User: Which surface of the DUF6894 domain-containing protein from Microvirga does this nanobody cover?

Target: MAHCYFDVLNGKQVMRDDEGSEFDSLDTAVQGVARSAAEIGTDRLAKSDTSHVVIVVRDEQDQRACTVTASMKIDWHDQSPQTYHLWSA

Starting nanobody: QVQLQESGGGLVQAGGSLRLSCAASGTTSNILVTGWYRQAPGKEREFVATISNTDIIEYADSVKGRFTISRDNAKNTVYLQMNSLKPEDTAVYYCAVFMLAVSPSGGLEEYWGQGTQVTVSS

Reply: It lies across the target's β-strands and neighbouring loops, reaching a helix at R44. Hydrophobic L9, V14, V54 and V56 share this target surface with polar H52 and charged R64. Numbering is sequential along each chain, with no antibody scheme. All structures and outcomes here are computed, not measured. Each mutant is built on and compared with the best design so far, called the reference.

User: Will L100E let the binder engage the target more strongly?

Reply: Yes, more strongly, by prediction. In CDR3, leucine rests against target R64, whereas glutamate lies against target V56 and T67 and hydrogen-bonds to T67. A carboxylate paired with that hydroxyl plausibly explains the gain. This mutant becomes the reference.

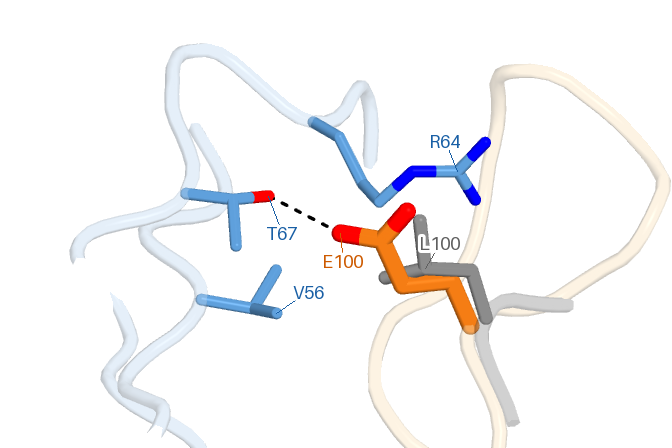
L100E beside target V56, R64 and T67, with the old side chain gray, the new one orange and target residues blue. Throughout, dashed lines are the polar contacts of just the one model drawn; only those that persist from model to model count as bonds in the text.

User: Would you expect T54E to loosen the binder's hold?

Reply: No, the predicted hold is about unchanged. The CDR2 threonine only grazes target H52, while the longer glutamate hydrogen-bonds to target S71. That bond brings no clear benefit, so the reference keeps T54.

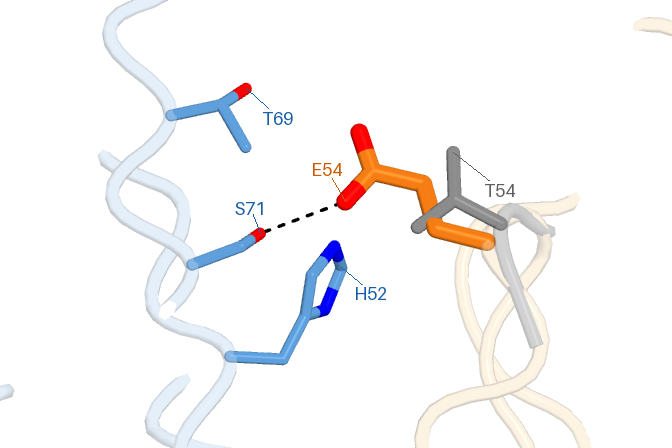
T54E with target H52, T69 and S71.

User: How would you characterise the impact of G106R on the bound state?

Reply: The modelled bound state is greatly destabilised. This CDR3 glycine hydrogen-bonds through its backbone to target D62 and R64. The mutant cannot be placed reliably, so its contacts are unknown, but a bulky arginine may not fit this close approach. Glycine stays.

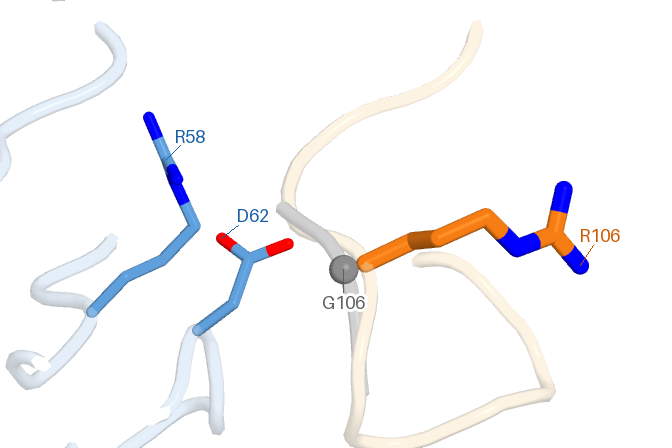
G106R with target R58 and D62.

User: Will I56L strengthen engagement?

Reply: Yes, stronger binding is predicted. Isoleucine in CDR2 touches target T50 and H52; leucine keeps both and also reaches S71 and K73. Branching farther from the backbone seems to spread the same hydrophobic bulk onto the neighbouring strand. I56L joins the reference.

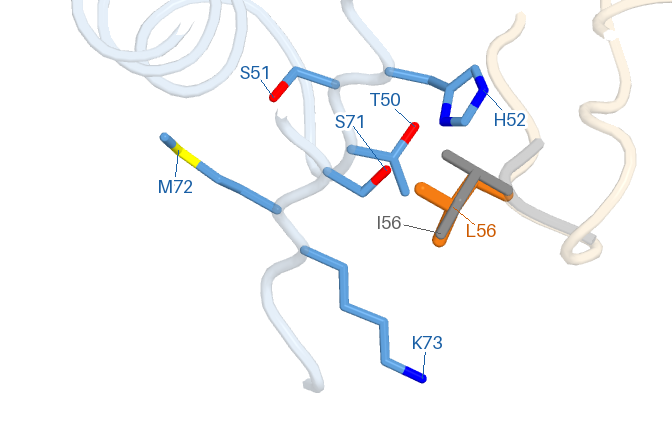
I56L with target T50, H52, S71 and K73.

User: Would E58Y+A101R+G106N loosen the hold?

Reply: Yes, the predicted hold loosens sharply. In the reference, binder E58 forms a salt bridge with target R44, the A101 backbone bonds to target R64, and G106 bonds to target D62 and R64. Tyrosine removes the bridge's negative charge, but without a dependable mutant structure, no single substitution can be blamed. None is kept.

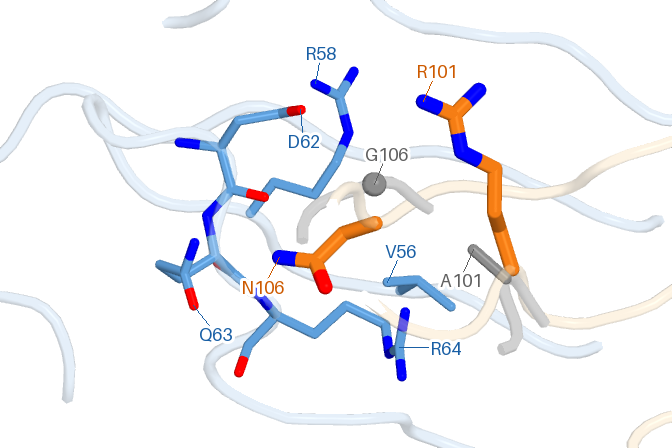
G106N and A101R, laid onto the earlier design's pose, with target V56, R58, D62, Q63 and R64.

User: What does G106N alone do to the bound state?

Reply: It destabilises the computed complex. Asparagine keeps the backbone hydrogen bond to target R64 but loses those to D62. Glycine permits backbone shapes that other residues resist, which may be how this loop reaches D62. The reference is unchanged.

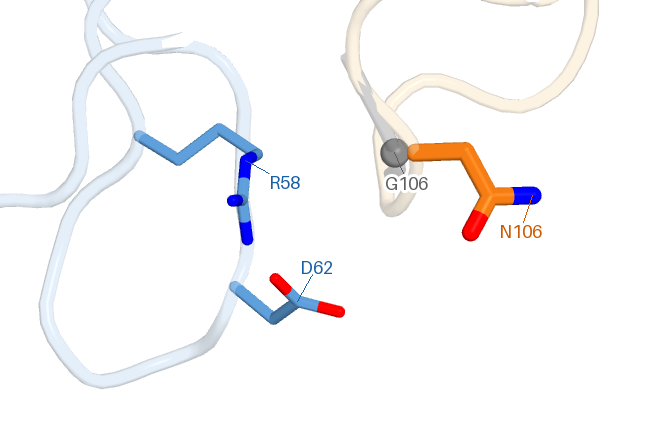
G106N with target R58 and D62.

User: Will T54I+L56I+I57K make the binder engage more strongly?

Reply: No, far less strongly, as modelled. Binder I54 leans more fully on target H52 than threonine does, I56 gives up target S71 and K73, and K57 preserves the backbone hydrogen bond to target T50. Undoing the leucine gain probably contributes, but the other substitutions' shares are unresolved. All are dropped.

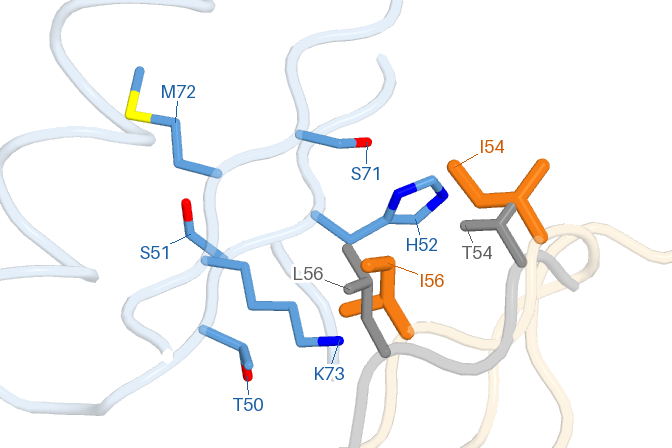
L56I and T54I with target T50, H52, S71 and K73.

User: Would you expect V33T+T54E+E58D to loosen the hold?

Reply: No, it is predicted to tighten it. In CDR1, valine's packing against target L9 gives way to threonine's light contact with L9, G11 and H52. Binder E54 again bonds to target S71, while the shorter D58 retains the salt bridge to target R44 and adds a hydrogen bond to S48. That bond may help, but the gain belongs to the set, with T54E about neutral alone earlier. All three enter the reference.

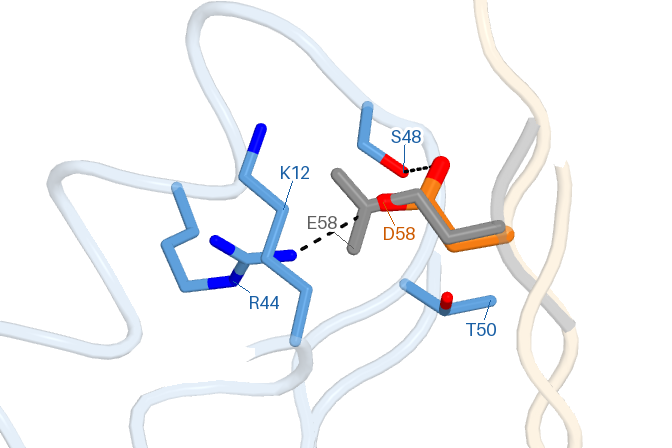
E58D with target K12, R44, S48 and T50.

User: How does F98W affect the bound state?

Reply: The predicted bound state is severely destabilised. This CDR3 phenylalanine nestles against target L9, K12, Q13 and V14, whereas tryptophan retains only L9 and V14. The larger ring apparently fits poorly against this target loop, and F98 stays.

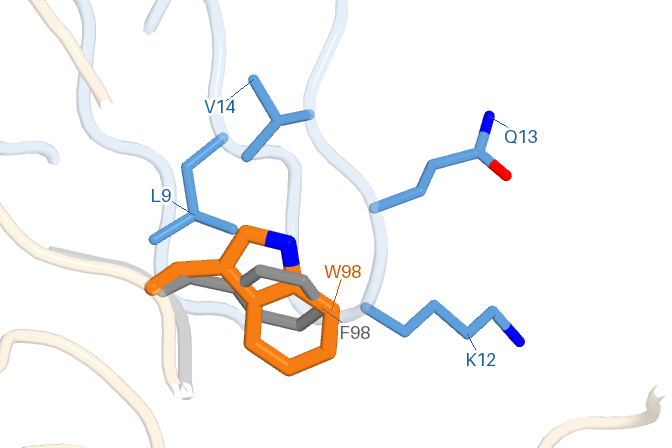
F98W with target L9, K12, Q13 and V14.

User: Will G106P give stronger engagement?

Reply: No, much weaker engagement is expected. Proline touches target D62, but glycine's backbone bonds to D62 and R64 disappear, and binder S103 and P104 lose theirs to R64. Proline lacks an amide hydrogen and restricts the backbone, so it probably reshapes this stretch of CDR3. It is not adopted.

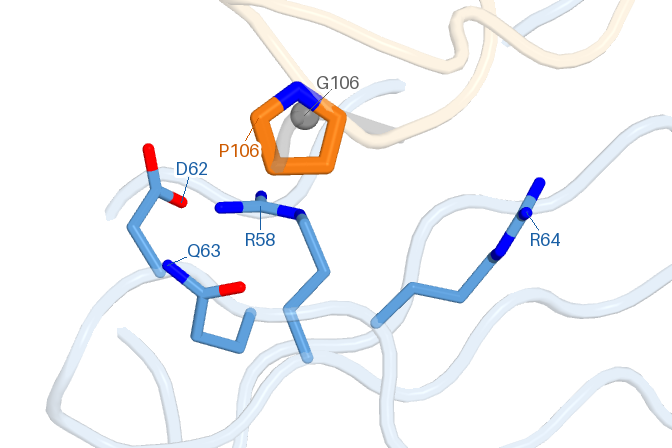
G106P with target R58, D62, Q63 and R64.

User: Would L56S+D58T+L108K loosen the binder's grip?

Reply: Yes, the computed grip loosens greatly. The mutant has no trustworthy placement, so only the old contacts offer clues. Serine shrinks binder L56's packing surface, and threonine removes the charge facing target R44. Lysine puts a charge where CDR3's L108 covers target D7, V8, L9, V14 and V56, a mostly hydrophobic patch. Any of these could hurt, and none carries forward.

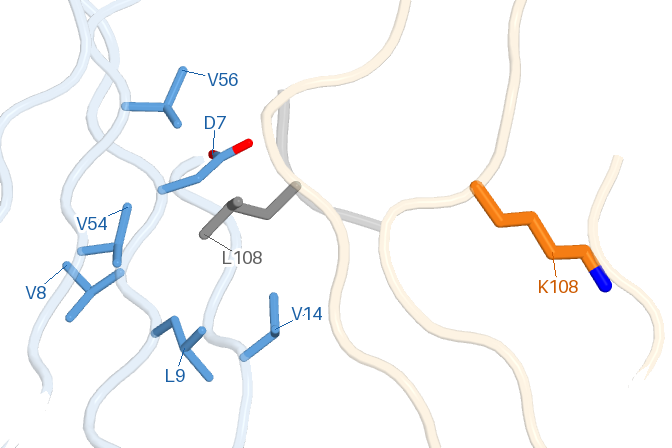
L108K, laid onto the earlier design's pose, with target D7, V8, L9, V14, V54 and V56.

User: How would you characterise the impact of F98L?

Reply: The modelled bound state is strongly destabilised. Yet leucine, like phenylalanine, touches target L9, K12, Q13 and V14, and binder E110 gains contact with V14. The contacts do not explain the loss, though the flat ring's shape may matter. The reference keeps F98.

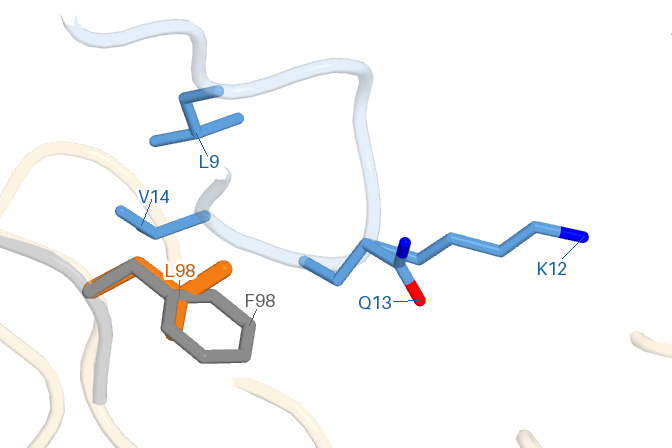
F98L with target L9, K12, Q13 and V14.

User: Will S52N let the binder engage more strongly?

Reply: No, less strongly, according to the prediction. The CDR2 serine sits against target H52. Asparagine keeps that contact and adds a hydrogen bond to it, but binder L56 loses contact with target S71. Disturbed packing nearby may outweigh the new bond, and serine remains.

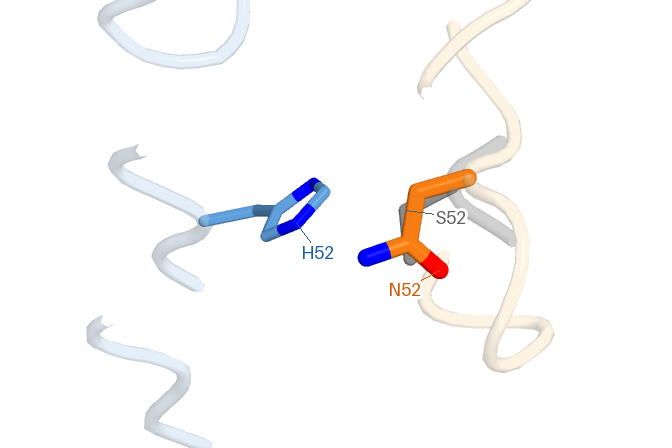
S52N with target H52.

User: Would you expect F98N to loosen the hold?

Reply: Yes, the predicted hold loosens. Asparagine keeps target L9 and V14 but loses K12 and Q13. The penalty is milder than for leucine or tryptophan, so hydrophobicity alone cannot be the explanation; phenylalanine's particular fit seems likelier. F98 is retained.

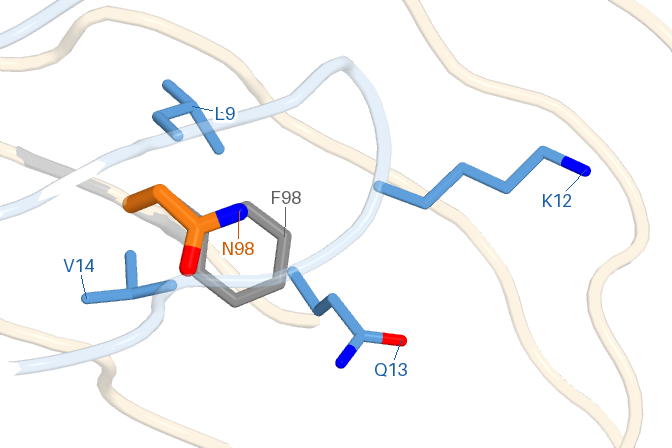
F98N with target L9, K12, Q13 and V14.

User: What is the effect of G106Q on the bound state?

Reply: It is predicted to destabilise it. Like asparagine, glutamine preserves the backbone bond to target R64 but loses the link to D62's backbone, again suggesting that a side chain hinders the loop's approach. Glycine stays.

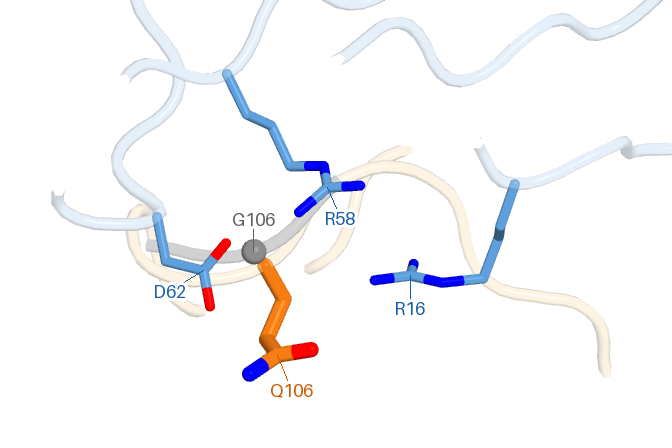
G106Q with target R16, R58 and D62.

User: Will L56I on its own strengthen engagement?

Reply: No, the modelled binder engages less strongly. Isoleucine here touches target T50, H52 and S71 but misses K73. That contact is absent in each comparison with isoleucine, so it may underlie leucine's advantage. The reference keeps L56.

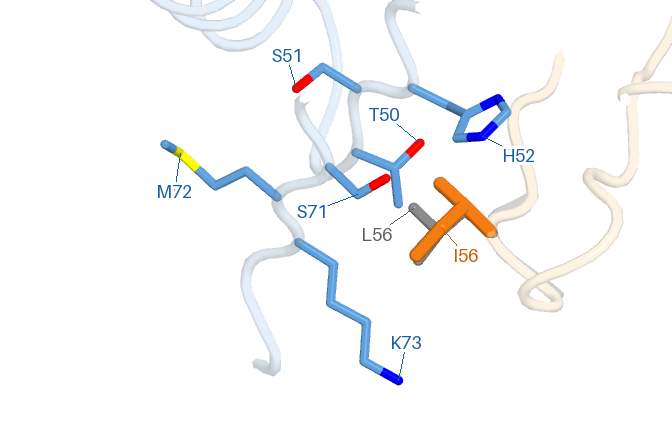
L56I with target T50, H52, S71 and K73.

User: Which design is best overall?

Reply: The one carrying V33T+T54E+I56L+E58D+L100E. It is predicted to bind far better than the starting nanobody, with a confidently modelled interface.

Its sequence: QVQLQESGGGLVQAGGSLRLSCAASGTTSNILTTGWYRQAPGKEREFVATISNEDLIDYADSVKGRFTISRDNAKNTVYLQMNSLKPEDTAVYYCAVFMEAVSPSGGLEEYWGQGTQVTVSS

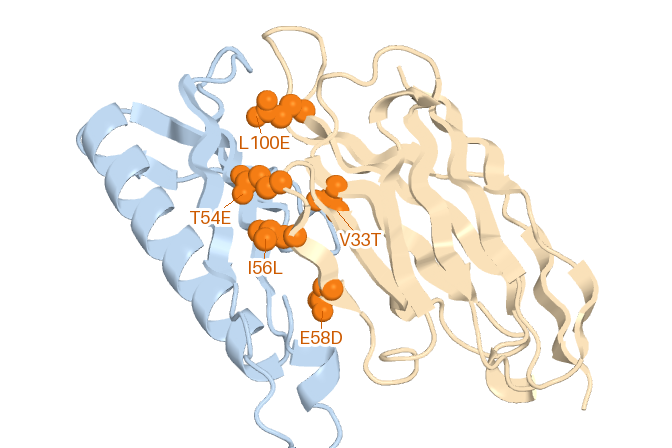
The whole final complex, with the target pale blue, the binder pale orange and side chains that differ from the start as orange spheres.

User: What does this target want from a binder?

Reply: The predictions favor closely fitted hydrophobic side chains around target L9 and V14: phenylalanine at binder position 98 and probably leucine at 108, which is changed only in combination. Elsewhere in CDR3, they favor glutamate at 100, bonding to target T67, and glycine at 106, whose backbone joins those of binder A101, S103 and P104 in holding the target's D62 to R64 loop.

In CDR2, they favor a small serine at 52 and leucine at 56, reaching target K73. Aspartate at 58, facing target R44 and S48, is favored as part of a set with binder T33 and E54. Binder L32, Y37 and F47 also contact the target, but their preferences are untested.

The predictions argue against adding a side chain at 106, replacing the phenyl ring at 98, using β-branched isoleucine at 56, or gaining a hydrogen bond at 52 at the expense of neighbouring packing.